User: The target is the molybdopterin synthase sulfur carrier subunit from Sphingobacteriaceae.

Target sequence: MITLEFFAGLKDYFPAVMSLEEIPNDIGSLRRYLRGQKPLASALLEQCRFAVDDTFIDEDYRPHHGDIVLVIPPSSGG

Starting nanobody, numbered sequentially: DVQLVESGGGLVQPGGSLRLSCAASESFFSGKRMAWYRQGPGEQRELVAVIFRSGIAFYADSVKGRFTISRDNAKNMVYLLMSNLRPEDTAVYYCNRNYLGPWGQGTQVTVSS

All structures and binding outcomes here are predictions, with no measured affinities behind them.

What do the binder swaps R33F, F58Y and Y59H do?

Expert: Predicted binding is sharply reduced. Phenylalanine cannot reproduce Arg33's salt bridge to target Glu5, and tyrosine adds a hydroxyl where Phe58 lay against target Phe7, Phe56 and Ile72. Tyr59 hardly reached the target. The variant has no reliable pose, leaving the cause open.

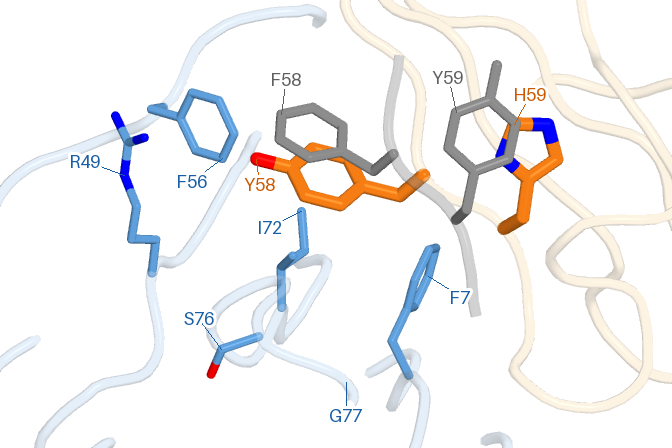
F58Y and Y59H near target Phe7, Phe56 and Ile72, with old side chains gray, new ones orange and target residues blue. Each close-up shows one of several predicted models, with close polar atoms joined by dashes; the description keeps to bonds found in a majority of the models.

User: And R33K, F52R and F58Q?

Expert: This variant badly underperforms in silico and finds no convincing placement. Lysine keeps the charge at 33, but binder Phe52, which rested on target Asp54 and Phe56, turns polar, as does Phe58. Losing both rings may cost hydrophobic contact.

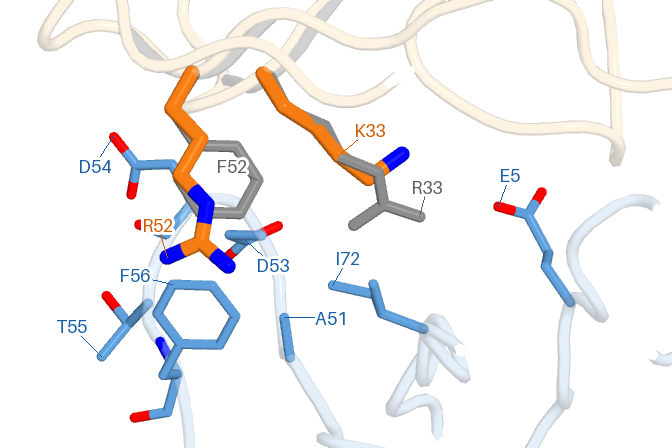
R33K and F52R, overlaid on the earlier pose, near target Glu5, Asp54 and Phe56.

User: What about R53Y, A57G and Y99L?

Expert: They are predicted to diminish binding. In the binder, Arg53 paired with target Asp54, Tyr99 covered target Glu5, Ala16 and Val17, and Ala57 had no steady partner. With the new pose uncertain, no single swap can be blamed.

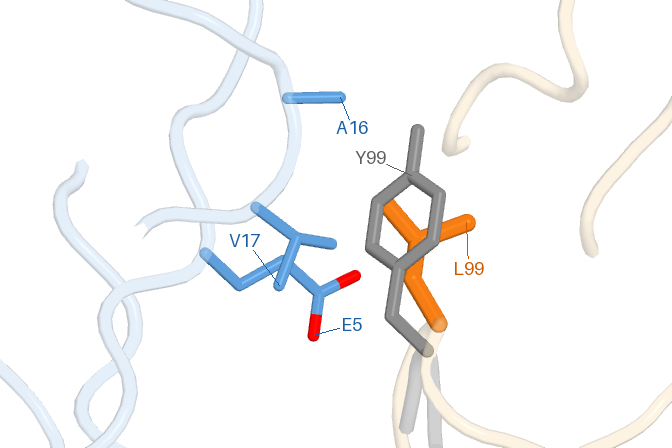
Y99L beside target Glu5, Ala16 and Val17.

User: How do K32H and Y59F fare?

Expert: Predicted binding is improved, making this the incumbent. In CDR1, His32 replaces a salt bridge to target Asp53 with a hydrogen bond and close packing. In CDR2, Phe59 meets the target's tail, bonding backbone to backbone with Ser76 and resting on Gly78. Binder Arg33 also gains a backbone hydrogen bond to Asp53. Either swap could be responsible.

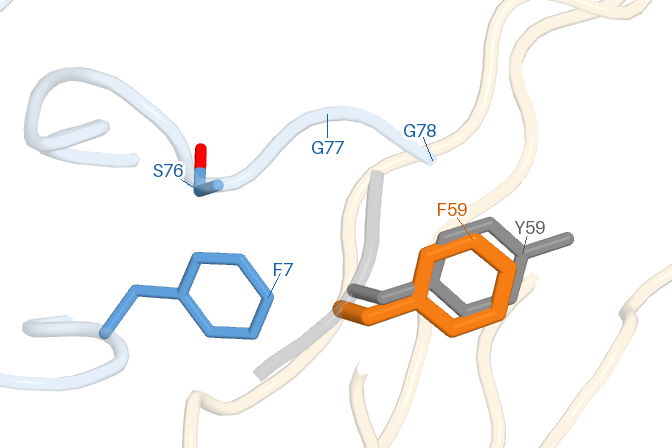
Y59F with target Phe7, Ser76, Gly77 and Gly78.

User: What happens with G31N, R33Y and F59S?

Expert: Predicted binding falls steeply, and no dependable pose emerges. Binder Gly31 only grazed target Asp53, but the other swaps remove Arg33's charge beside target Glu5 and Asp53, and Phe59's ring beside the tail. Both losses could matter.

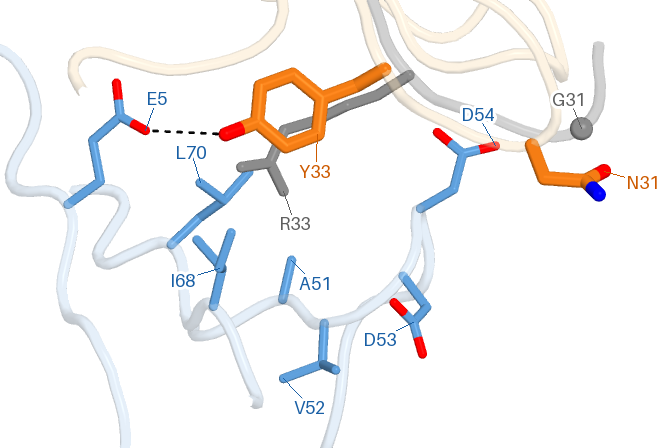
R33Y and G31N near target Glu5, Asp53 and Leu70.

User: And F58N with F59S?

Expert: The pair underperforms the incumbent in silico. Binder Asn58 still touches target Phe7 and Ile72 but loses Phe56 and Ser76, while Ser59 lets go of the tail. Small polar side chains seem to cover this surface less well than the rings.

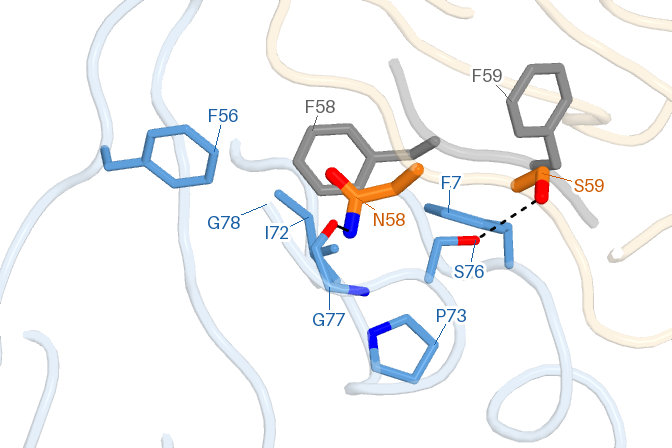
F58N and F59S with target Phe7, Phe56, Ile72 and Ser76.

User: What does A57P do alone?

Expert: It is predicted to diminish binding. Like the incumbent's Ala57, proline makes a backbone hydrogen bond with target Gly78, so the contacts don't explain the drop. Its rigid ring might strain CDR2.

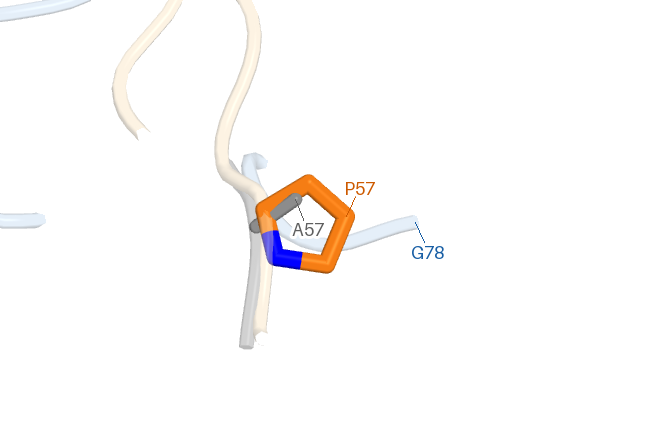
A57P beside target Gly78.

User: And H32E?

Expert: Predicted binding is greatly reduced. Histidine donated or shared a hydrogen bond with target Asp53, whereas glutamate puts one negative charge beside another. Neighboring binder Arg33 also loses its backbone bond to Asp53. As this is a lone swap, repulsion is a reasonable inference.

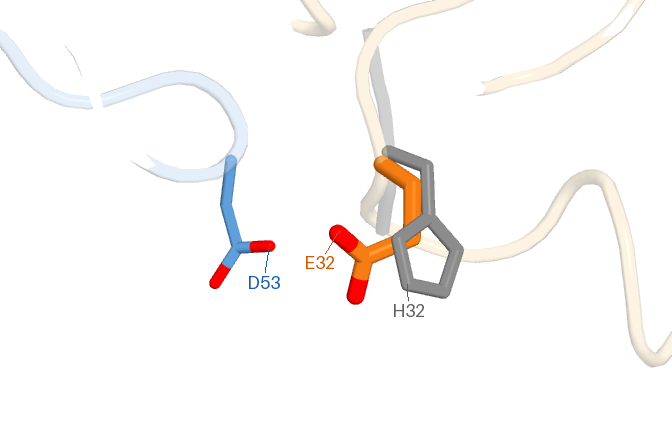
H32E beside target Asp53.

User: How about R33H, F58P and N98M?

Expert: The variant underperforms by a wide margin in silico, with no trustworthy pose. Histidine lacks Arg33's reach and steady charge, proline removes Phe58's broad face, and methionine replaces binder Asn98 against target Ile68. Their effects cannot be separated.

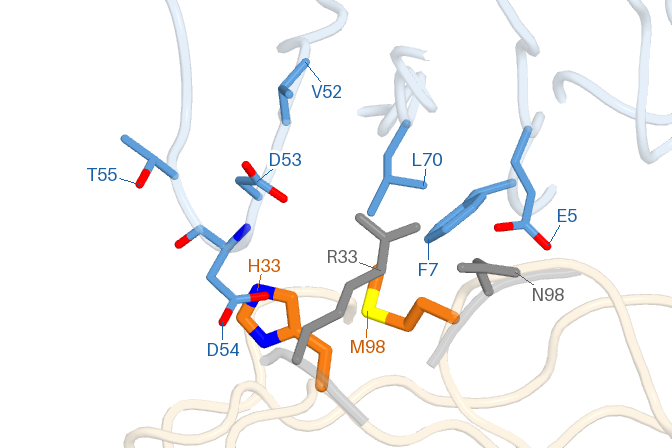
R33H and N98M, with target Glu5, Asp53 and Leu70.

User: What about R33F with F52Y?

Expert: These are predicted to diminish binding heavily, and the pose is unresolved. Binder position 52 keeps a ring, adding only a hydroxyl near target Asp54 and Phe56. Suspicion falls more on losing Arg33's polar bonds, though that swap isn't isolated.

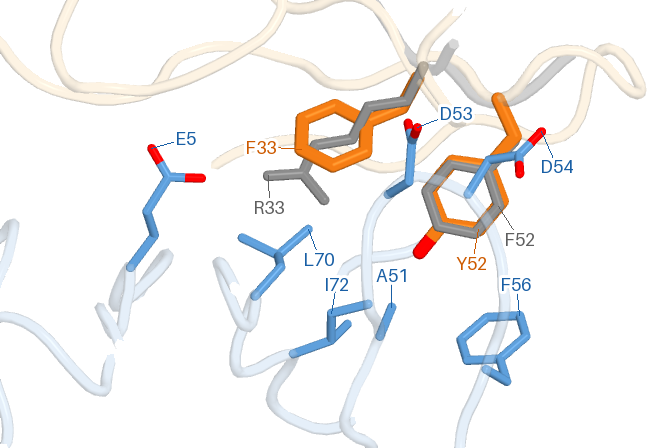
R33F and F52Y, overlaid on the earlier pose, near target Glu5, Asp53 and Phe56.

User: And V50I, F58S and N98K?

Expert: Predicted binding is much reduced, with no settled pose. Isoleucine adds bulk where binder Val50 met target Phe7 and Leu70, serine removes the ring at 58, and lysine brings charge toward hydrophobic target Ile68. Any of them could contribute.

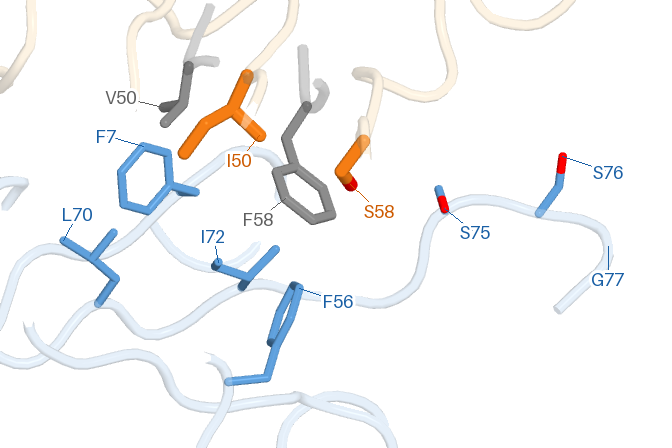
F58S and V50I near target Phe7, Phe56, Leu70 and Ile72.

User: What do V50T, R53S and Y99A give?

Expert: This variant outperforms in silico and becomes the incumbent. Binder Ser53 trades a salt bridge with target Asp54 for a hydrogen bond. Ala99 keeps its backbone bond to target Glu5 but leaves Ala16 and Val17, and Thr50 only brushes target Leu70. Meanwhile binder Tyr37 gains packing on Glu5, and Phe52 on target Ala51. Smaller side chains may let the surfaces settle together, though the credit can't be divided.

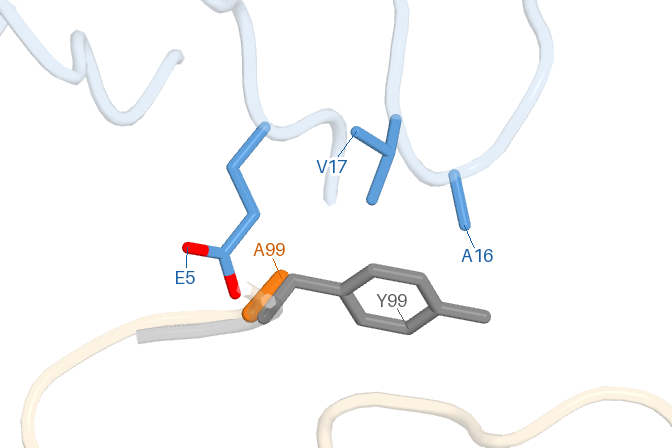
Y99A beside target Glu5, Ala16 and Val17.

User: How do H32L and L100Q fare?

Expert: Predicted binding drops substantially. Binder Leu32 cannot hydrogen-bond to target Asp53, and Arg33's backbone bond there disappears too. In CDR3, Gln100 retains contact with target Thr3 and Ile68 and adds a hydrogen bond to Thr3, so position 32 is the likelier cause.

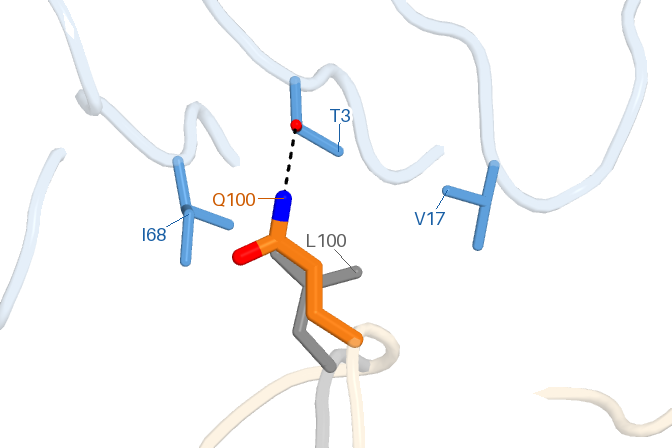
L100Q with target Thr3, Val17 and Ile68.

User: And F52L with L100F?

Expert: The pair underperforms severely in silico, without a credible pose. Leucine may fail to span target Ala51, Asp54 and Phe56 as binder Phe52 did, or a ring at 100 may crowd target Thr3 and Ile68.

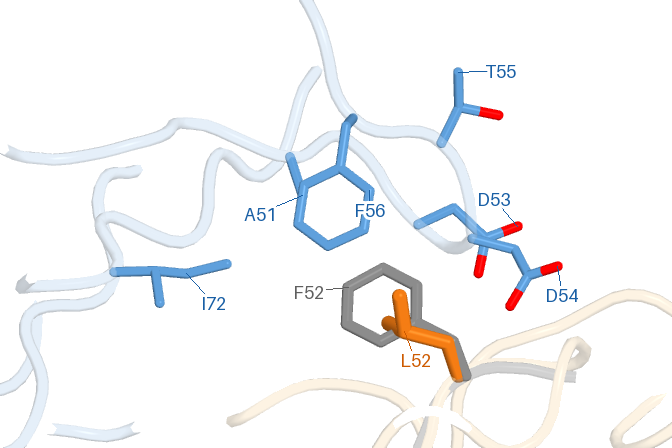
F52L, overlaid on the earlier pose, near target Ala51, Asp54 and Phe56.

User: What about F58Y, F59L and A99K?

Expert: They are predicted to diminish binding greatly. Binder Tyr58 keeps target Phe7, Phe56 and Ile72, and Lys99 keeps the backbone bond to target Glu5. However, Tyr58, Leu59 and binder Lys64 all lose their hold on the target's tail, from Ser76 to Gly78, which plausibly contributes.

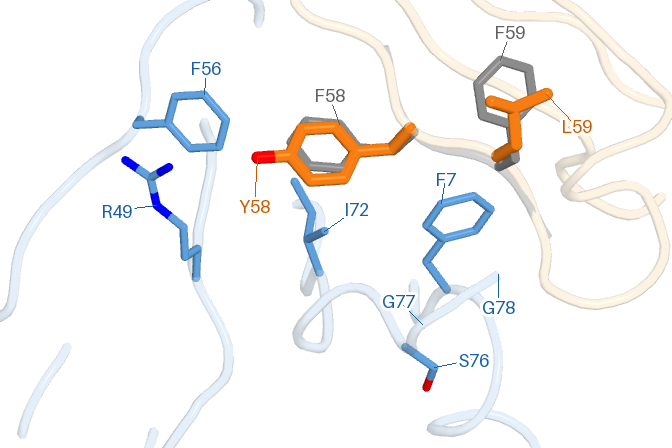
F58Y and F59L with target Phe7, Phe56 and Ser76 to Gly78.

User: And I56E?

Expert: It is predicted to boost binding and becomes the incumbent. Binder Glu56 still lies against target Phe56, as isoleucine did, and adds a salt bridge to target Arg49, the probable source of the gain. Binder Phe52 now reaches target Ile72, although Arg33 loses its salt bridge to target Glu5.

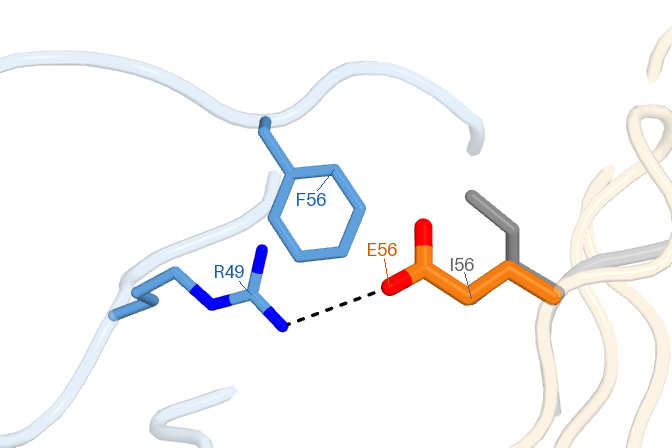
I56E with target Arg49 and Phe56.

User: Which design is best overall?

Expert: That incumbent, carrying K32H, V50T, R53S, I56E, Y59F and Y99A. It far outperforms the start in silico, with a confidently modelled interface.

Final sequence: DVQLVESGGGLVQPGGSLRLSCAASESFFSGHRMAWYRQGPGEQRELVATIFSSGEAFFADSVKGRFTISRDNAKNMVYLLMSNLRPEDTAVYYCNRNALGPWGQGTQVTVSS

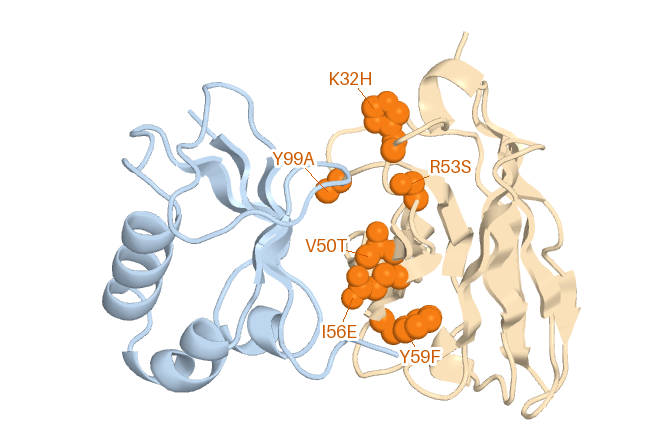
The final complex, with the target pale blue, the binder pale orange and changed side chains as orange spheres.

User: What does this target want from a binder?

Expert: The predictions favor phenylalanines at binder positions 52 and 58, covering target Phe56 and Ile72, with Phe58 also on Phe7. They favor Phe59 and Ala57 along the target's tail, held through backbone hydrogen bonds.

Around that core, they favor hydrogen-bonding partners for the target's acids: binder His32 and Arg33 for Asp53, Ser53 for Asp54, and Tyr37 and the backbone of 99 for Glu5. Small side chains suffice at 50, 53 and 99, while Leu100 covers target Thr3 and Ile68. Binder Glu56 and Glu46 complement target Arg49 and Lys11.

The clearest things to avoid are an acid at 32 and proline at 57, each unfavorable alone. Every variant replacing Arg33, Phe52 or Phe58 also underperforms in silico, though always alongside other swaps.